# Mutating an antibody Fv against a DUF4296 domain-containing protein

The target is a DUF4296 domain-containing protein from Flavobacterium.

Target sequence: MKKIFAFVVLFFAFTMNSFAQQEEVREEIALLAKSDAKEITEYLELGDTELSDFYRLFYYKHDELSKSTNEERKAVISKSVKASIEASITPDKLKKLNTNPKLFKKLTH

Starting Fv, numbered sequentially along each chain: VH: QVQLQQSGAELVRPGASVTLSCKASGYNFILLDFHWVKQTPVHGLEWIGTIMPLLDITAYNQKFKGKAILTAGKSSSTAYMELRSLTSEDSAVYYCTGAHGNDDYWGQGTLVTVSA VL: DVVMTQTPLSLPVSLGDQASISCRSSQSIPQRPGLPGVHWYLQKPGQSPNLLIYKVSNRASGVPDRFSGSGSGTDFTLKISRVEAEDLGVYFCSQGNKRPYTFGGGTKLEIK

Predicted complex (target, then binder):
Amino acid sequence: MKKIFAFVVLFFAFTMNSFAQQEEVREEIALLAKSDAKEITEYLELGDTELSDFYRLFYYKHDELSKSTNEERKAVISKSVKASIEASITPDKLKKLNTNPKLFKKLTH
Amino acid sequence: QVQLQQSGAELVRPGASVTLSCKASGYNFILLDFHWVKQTPVHGLEWIGTIMPLLDITAYNQKFKGKAILTAGKSSSTAYMELRSLTSEDSAVYYCTGAHGNDDYWGQGTLVTVSA
Amino acid sequence: DVVMTQTPLSLPVSLGDQASISCRSSQSIPQRPGLPGVHWYLQKPGQSPNLLIYKVSNRASGVPDRFSGSGSGTDFTLKISRVEAEDLGVYFCSQGNKRPYTFGGGTKLEIK
């Protein structure tokens, strides 16, 4: 009786923890994406349209990286994100971003 | 299981304003992007604008700028659209949609009828 | 604005037929990470639109595998391998890459 009750309580606590962890991960991904999007748009002096578009890109980045189990997959994601950034900004803005390789690496990884 | 419940049908006079609401449940409100869409037989589906509570951004289709005003009540989990200076051209069904990631969810629509 | 042109406007079918709906854009709609691309919706009679296909070719949750999307550049296609009664209604394509976001004019799938 005592052992069966303790087992049931631990089982329900485990499943509730799993749902709470999933929700916390989704919110964390959104906040990381917002941070990256604000950082690039503030650095490059971009507007709300670009902020919105970069948020979607960085949500993709952080979500895919969170699911990735090996370095080869992560490298593919980083290369894709870098290419998308380069395609999304003017040559002058890209030149400015290239003068800050620390930031550019942070945004792509 | 995002659910969007829109406010009821409106019968209004030309020149008035109306505010439509879209209450979200089943997901964290601030993480949803809310789009408003107009449907008429003549023009089909038209994007009016988007409000993104997380980013504190509101964006409009230029066609609807000045006509529509989008706001969000985070404490009420409700997105709002005010339609101003109504004319017969504003008679339509108006949808809110809530989006995150690759998913989007549509409210049931609100019929607005502008009649003299 | 990116104009989305759907053909045909009306598609009469018999149950069990294959159906094909075309959506052509006035500008290229690239498929890249973070870009929504082309979506397909079904609006059944008396209902709001519902997502069928996102990012050109991905079925939304609960959408049967008789629905498939394909395309690139300016040409996009929705196919239904065997039409069922629940598939009847108006189909819309949309693009979400460039503002203003735009929809196709719709294709009514109806019984012959």

All structures and binding effects here are computed, not measured.

## Round 1: H:Asn28 to Leu

H:Asn28, in CDR-H1, grazes target Glu27 (H: and L: mark the binder's heavy and light chains; target residues have no prefix). With Leu in place, the binder is predicted to bind far worse than the starting design.

No reliable pose emerges. A purely nonpolar side chain may suit this acidic neighbourhood less well than an amide.

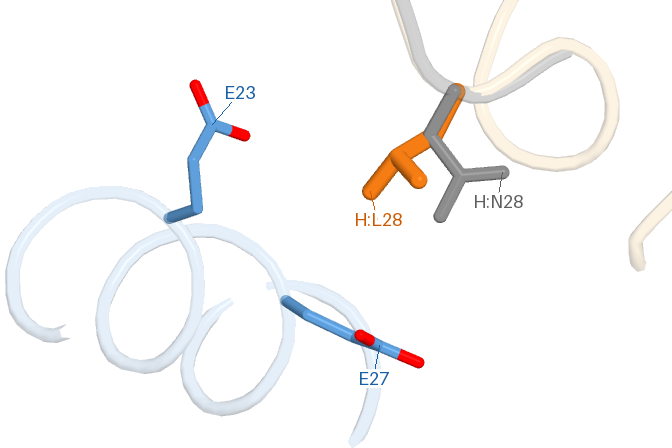
H:Asn28 to Leu, overlaid on the earlier pose, with the old side chain gray, the new one orange, and target Glu23 and Glu27 blue. These views use one predicted model apiece and draw its polar contacts as dashes; the text follows the consensus of the predictions, so the two can differ.

## Round 2: L:Pro33 to Thr

L:Pro33, in CDR-L1, rests against Tyr60. Should it become Thr, recognition of the target is expected to deteriorate sharply.

The variant cannot be placed with confidence. Losing the proline ring could both loosen the loop and remove a good partner for an aromatic face.

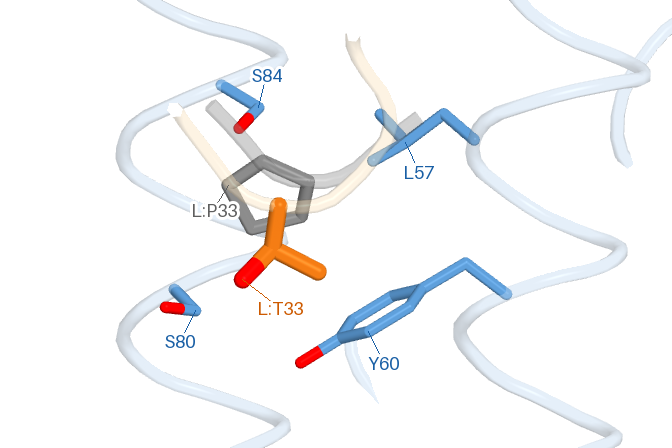
L:Pro33 to Thr, overlaid on the earlier pose near target Leu57 and Tyr60.

## Round 3: L:Pro33 to Arg

The same proline beside Tyr60 now gives way to a long, charged side chain. Predicted binding is far worse than that of the best design so far.

Again the pose is uncertain. Similar results from two unlike replacements suggest that proline itself matters.

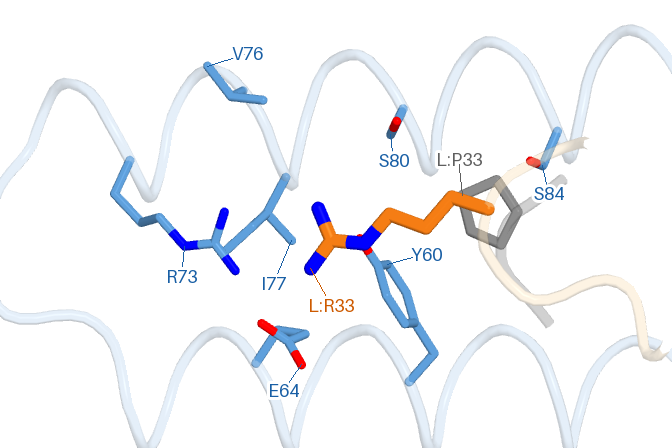
L:Pro33 to Arg, overlaid on the earlier pose near target Tyr60, Glu64 and Ser80.

## Round 4: H:Met52 to Thr, L:Arg32 to Tyr, L:Pro33 to Phe

H:Met52, in CDR-H2, brushes Ser52 and Tyr55. In CDR-L1, L:Arg32 skims Ser84 and Ala87, and L:Pro33 meets Tyr60. With all three mutations in place, the binder is predicted to bind worse.

H:Thr52 brushes only Ser52, while L:Tyr32 lies against Ala83, Ser84 and Ala87. L:Phe33 keeps the Tyr60 contact and adds a backbone hydrogen bond to Ser80, and L:Arg99 gains a salt bridge with Asp53. These gains leave the decline unexplained, and no single mutation can be blamed.

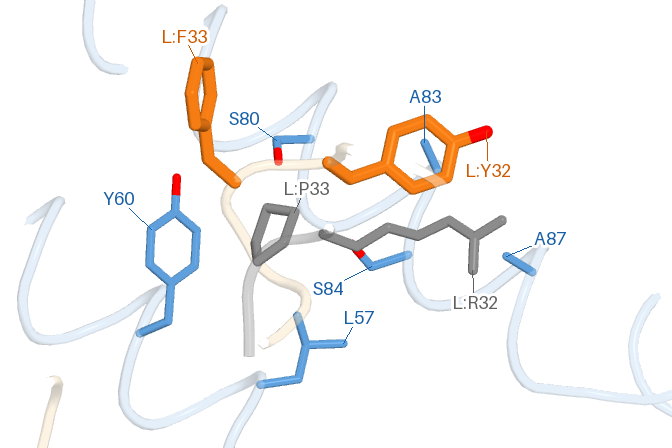
L:Pro33 to Phe and L:Arg32 to Tyr, with target Tyr60, Ser80, Ala83, Ser84 and Ala87.

## Round 5: L:Gly34 to Glu

L:Gly34, in CDR-L1, lightly touches Arg56, Leu57 and Tyr60. Should Glu replace it, predicted recognition falls steeply.

There is no dependable pose. Placing a carboxylate against Leu57 and Tyr60 may cost more in lost hydration than attraction to Arg56 repays.

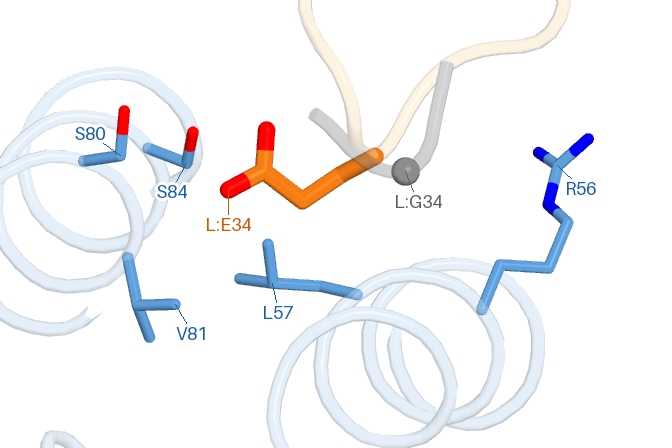
L:Gly34 to Glu, overlaid on the earlier pose near target Arg56, Leu57 and Ser84.

## Round 6: H:Leu55 to Trp, L:Pro36 to Leu, L:Tyr101 to Asp

H:Leu55, in CDR-H2, sits against Lys34 and Tyr55. L:Pro36, in CDR-L1, leans on Arg56, which L:Tyr101 of CDR-L3 only grazes. Modelled binding after these mutations is worse than that of the best design so far.

H:Trp55 contacts Lys34, Lys38 and Leu51, L:Leu36 stays on Arg56, and L:Asp101 has no lasting partner. CDR-H1 gains packing, but H:Leu54 loses Tyr55 and its backbone hydrogen bond to Lys34, and H:Ile57 loses Leu51. The bulky indole may displace CDR-H2, though its effect is not isolated.

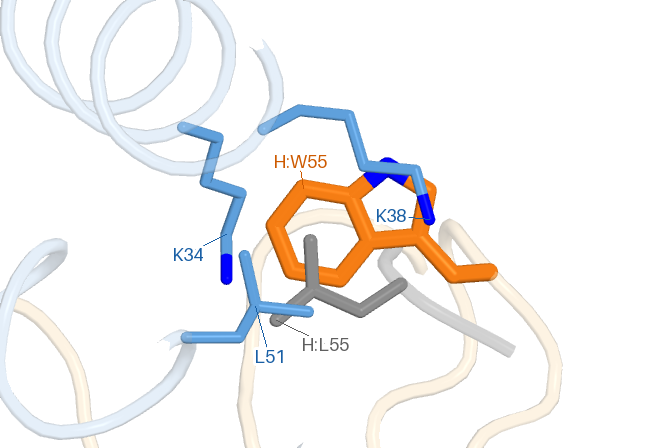
H:Leu55 to Trp near target Lys34, Lys38 and Leu51, with the old binder overlaid on the new pose.

## Round 7: H:Leu54 to Ser

H:Leu54, in CDR-H2, nestles among Ala30, Lys34 and Tyr55, with a backbone hydrogen bond to Lys34. With Ser in place, the binder is expected to bind much more weakly.

No trustworthy pose results. Small, polar serine probably cannot cover the surface formed by a methyl group, a lysine's hydrocarbon stem and an aromatic ring.

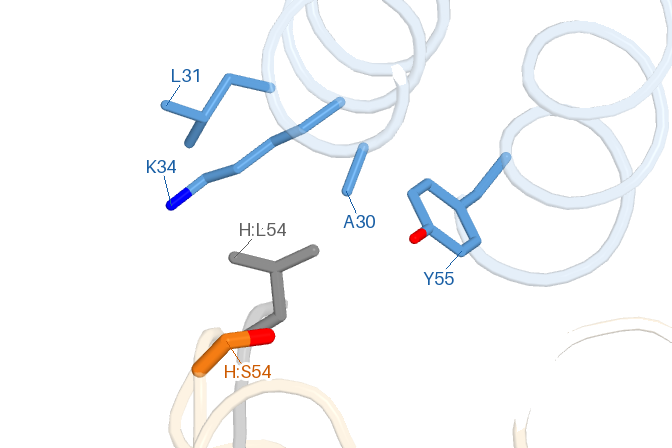
H:Leu54 to Ser, overlaid on the earlier pose near target Ala30, Lys34 and Tyr55.

## Round 8: L:Gly34 to Leu

L:Gly34 offers only glancing contact with Arg56, Leu57 and Tyr60. Should it become Leu, recognition is predicted to continue about unaltered, so glycine stays.

L:Leu34 packs against Leu57 and Tyr60, H:Asn28 hydrogen-bonds to Glu27, and H:Leu55 reaches Ser52. However, L:Pro33 and L:Pro36 lose their packing, and L:Gly96 loses its backbone hydrogen bond to Arg56. Gains and losses appear to cancel.

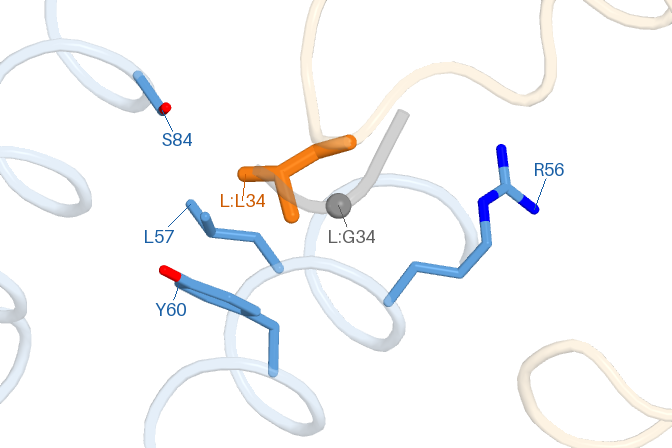
L:Gly34 to Leu, with target Arg56, Leu57 and Tyr60.

## Round 9: H:Tyr27 to His, H:Leu55 to Tyr, L:Gly96 to Ser

H:Tyr27, in CDR-H1, skims Arg26, H:Leu55 lies on Lys34 and Tyr55, and L:Gly96, in CDR-L3, makes a backbone hydrogen bond to Arg56. Computed binding after the three mutations is far worse than that of the best design so far, still the starting Fv.

The pose is unresolved. Crowding by H:Tyr55 or L:Ser96 is conceivable, but the effects cannot be separated.

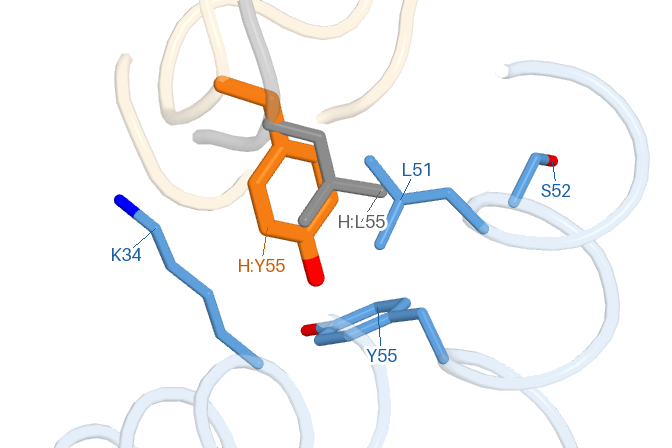
H:Leu55 to Tyr, overlaid on the earlier pose near target Lys34, Leu51 and Tyr55.

## Round 10: H:Leu54 to Ile, H:Gly101 to Asn, L:Arg32 to Val

H:Leu54 contacts Ala30, Lys34 and Tyr55, H:Gly101 in CDR-H3 has no steady partner, and L:Arg32 skims Ser84 and Ala87. With these mutations in place, the binder is predicted to bind better, and all three are carried forward.

H:Ile54 retains Tyr55 and the backbone bond to Lys34, H:Asn101 grazes Asp63, and L:Val32 grazes Ser84. H:Leu31 gains Arg26 and H:Leu55 gains Leu51 and Ser52, while H:Ile57 loses Leu51 and L:Gly96 its bond to Arg56. The heavy chain may seat better, but no one mutation earns the credit.

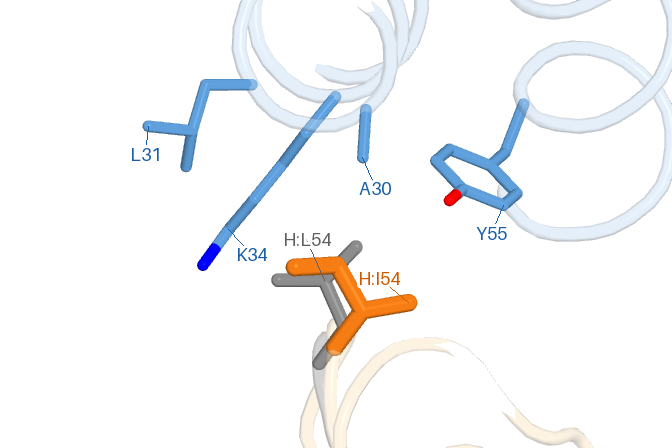
H:Leu54 to Ile, with target Ala30, Lys34 and Tyr55.

## Round 11: L:Pro30 to Leu

L:Pro30, in CDR-L1, makes no persistent target contact. Should Leu replace it, predicted recognition stays much the same, and proline is kept.

H:Asn101 gains packing with Tyr59, but L:Leu30 remains out of contact, which probably explains the indifference.

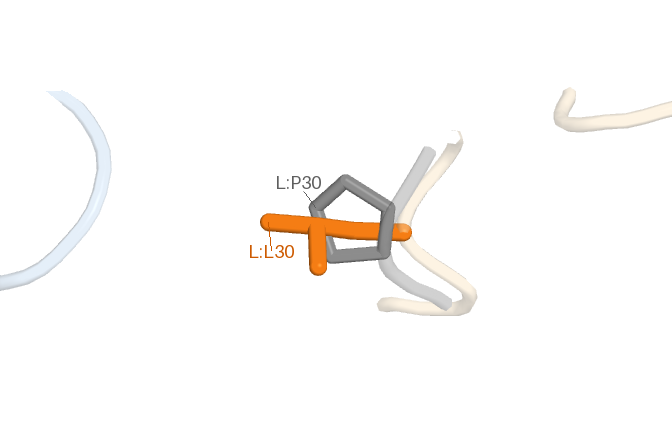
L:Pro30 to Leu, with no target residue near enough to draw.

## Round 12: L:Gly34 to Trp

The glycine skirting Arg56, Leu57 and Tyr60 now becomes the largest residue. Predicted binding is better than that of the best design so far, and the mutation is adopted.

L:Trp34 spreads across Leu57, Tyr60, Ser80 and Ser84, and L:Gly96 regains its backbone bond to Arg56. The flat indole seems to cover more of this uncharged patch than Leu does, without costing its neighbours their contacts.

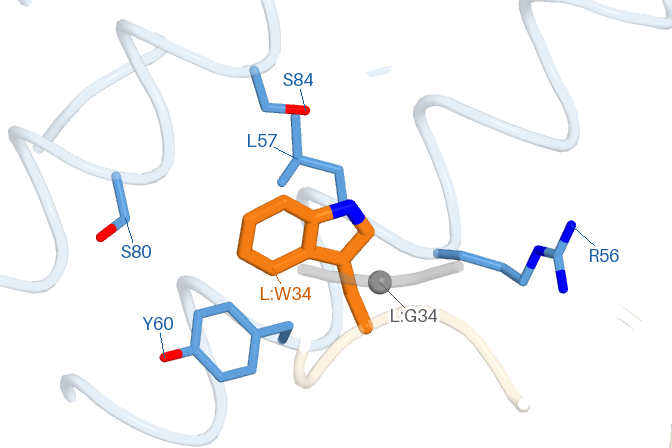
L:Gly34 to Trp, with target Leu57, Tyr60, Ser80 and Ser84.

## Round 13: H:Ala59 to Leu

H:Ala59, in CDR-H2, has no regular contact with the target. With Leu in place, the binder is expected to bind better, and this becomes the best design so far.

H:Leu59 reaches Asp48, although L:Arg99 loses its hydrogen bond to Ser52. The longer side chain plausibly extends the packed surface enough to outweigh that loss.

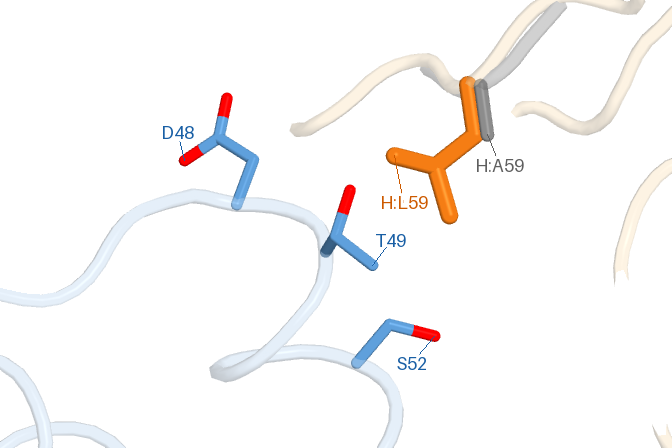
H:Ala59 to Leu, with target Asp48, Thr49 and Ser52.

## Round 14: H:Leu59 to Phe

H:Leu59 rests on Asp48. Should it become Phe, recognition is predicted to hold roughly level, so Leu remains.

The ring also covers Thr49 and Ser52, but L:Arg99 loses a salt bridge with Asp53, which may offset the extra packing.

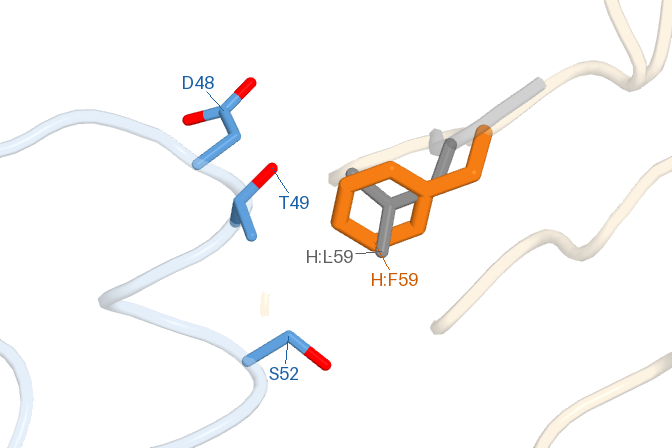
H:Leu59 to Phe, with target Asp48, Thr49 and Ser52.

## Round 15: L:Leu35 to Asn

L:Leu35, in CDR-L1, just reaches Arg56. Modelled binding after the mutation is on par with that of the best design so far, which stands.

L:Asn35 hydrogen-bonds to Arg56, while H:Ile54 loses packing with Lys34. The new bond may merely replace one to water.

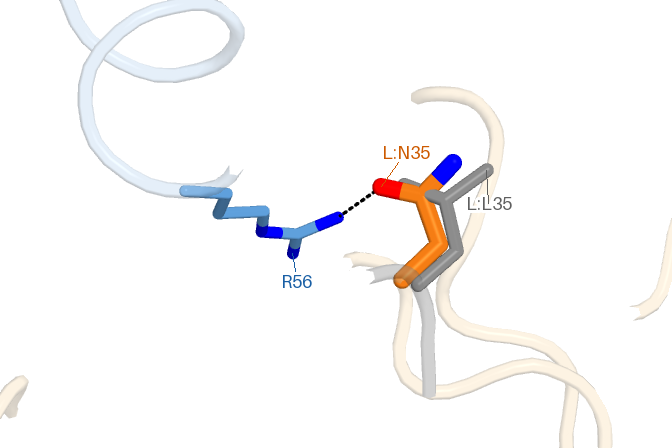
L:Leu35 to Asn, with target Arg56.

## Round 16: L:Leu35 to Tyr

The same leucine at the fringe of Arg56 becomes aromatic. With Tyr in place, the binder is predicted to bind about equally well, and Leu is retained.

L:Tyr35 lies against Arg56, as aromatic rings often do with arginine, but H:Met52 loses its packing with Ser52. The exchange appears even.

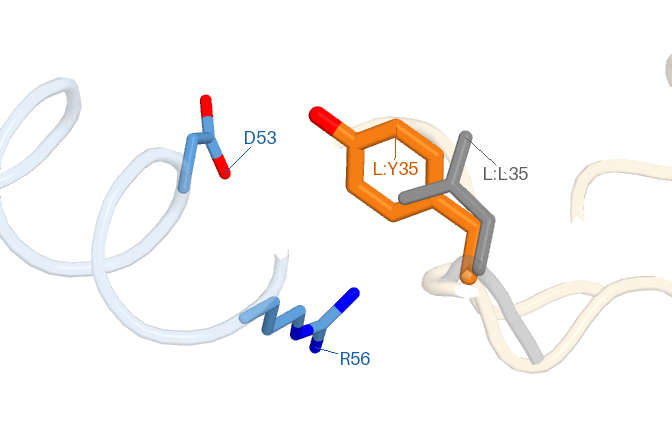
L:Leu35 to Tyr, with target Asp53 and Arg56.

## Round 17: H:Tyr27 to Trp, H:Asn28 to His, H:Ile54 to Leu

By now H:Tyr27 rests on Arg26, H:Asn28 on Glu23, and H:Ile54 on Lys34 and Tyr55. Should all three be mutated, recognition is expected to change little, and none is adopted.

Those contacts persist. H:His28 adds a backbone hydrogen bond to Glu23 and H:Leu54 recovers Ala30, while H:Met52 loses Ser52. Each replacement preserves aromatic, polar or aliphatic character, which likely explains the tolerance.

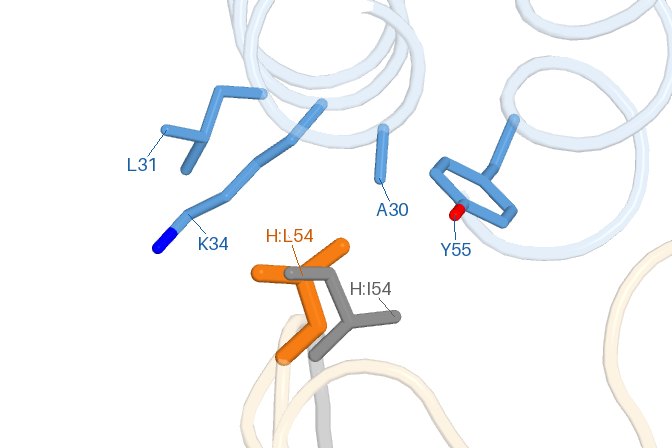
H:Ile54 to Leu, with target Ala30, Lys34 and Tyr55.

## The resulting design

The overall best is the design from round 13, predicted to bind far better than the start and with a confidently modelled interface. It carries H:Leu54 to Ile, H:Ala59 to Leu, H:Gly101 to Asn, L:Arg32 to Val and L:Gly34 to Trp.

Final sequence: VH: QVQLQQSGAELVRPGASVTLSCKASGYNFILLDFHWVKQTPVHGLEWIGTIMPILDITLYNQKFKGKAILTAGKSSSTAYMELRSLTSEDSAVYYCTGAHNNDDYWGQGTLVTVSA VL: DVVMTQTPLSLPVSLGDQASISCRSSQSIPQVPWLPGVHWYLQKPGQSPNLLIYKVSNRASGVPDRFSGSGSGTDFTLKISRVEAEDLGVYFCSQGNKRPYTFGGGTKLEIK

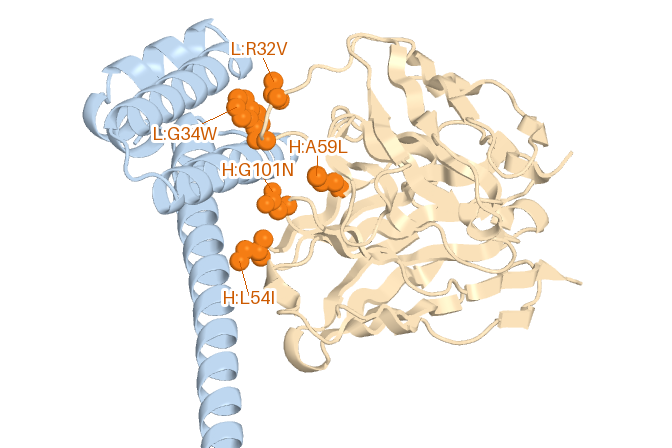
The final complex, with the target pale blue, the binder pale orange and the mutated side chains as orange spheres.

## What the target wants

On this helical site, the predictions favor aliphatic side chains in CDR-H2: Ile or Leu at H:54 and Leu at H:55 against Lys34 and Tyr55, with H:Ile57 and H:Leu59 extending to Asp48. Phe does about as well at H:59. In CDR-H1, an aromatic H:27 beside Arg26 and a polar H:28 beside Glu23 are accommodated.

In the light chain, they favor Pro at L:33 against Tyr60 and Trp at L:34 across Leu57, Tyr60 and Ser84. Polar links complete the modelled interface: L:Gly96 to Arg56, L:Arg99 to Asp53, and H:His100 to Tyr59. The replacements tried at L:30 and L:35 make little difference.

The predictions disfavor Leu at H:28, Ser at H:54, Glu at L:34 and replacement of L:Pro33. Aromatics at H:55 are suspect, though tested only alongside other mutations. Added contacts alone do not ensure better predicted binding, so each should be weighed against what is lost elsewhere.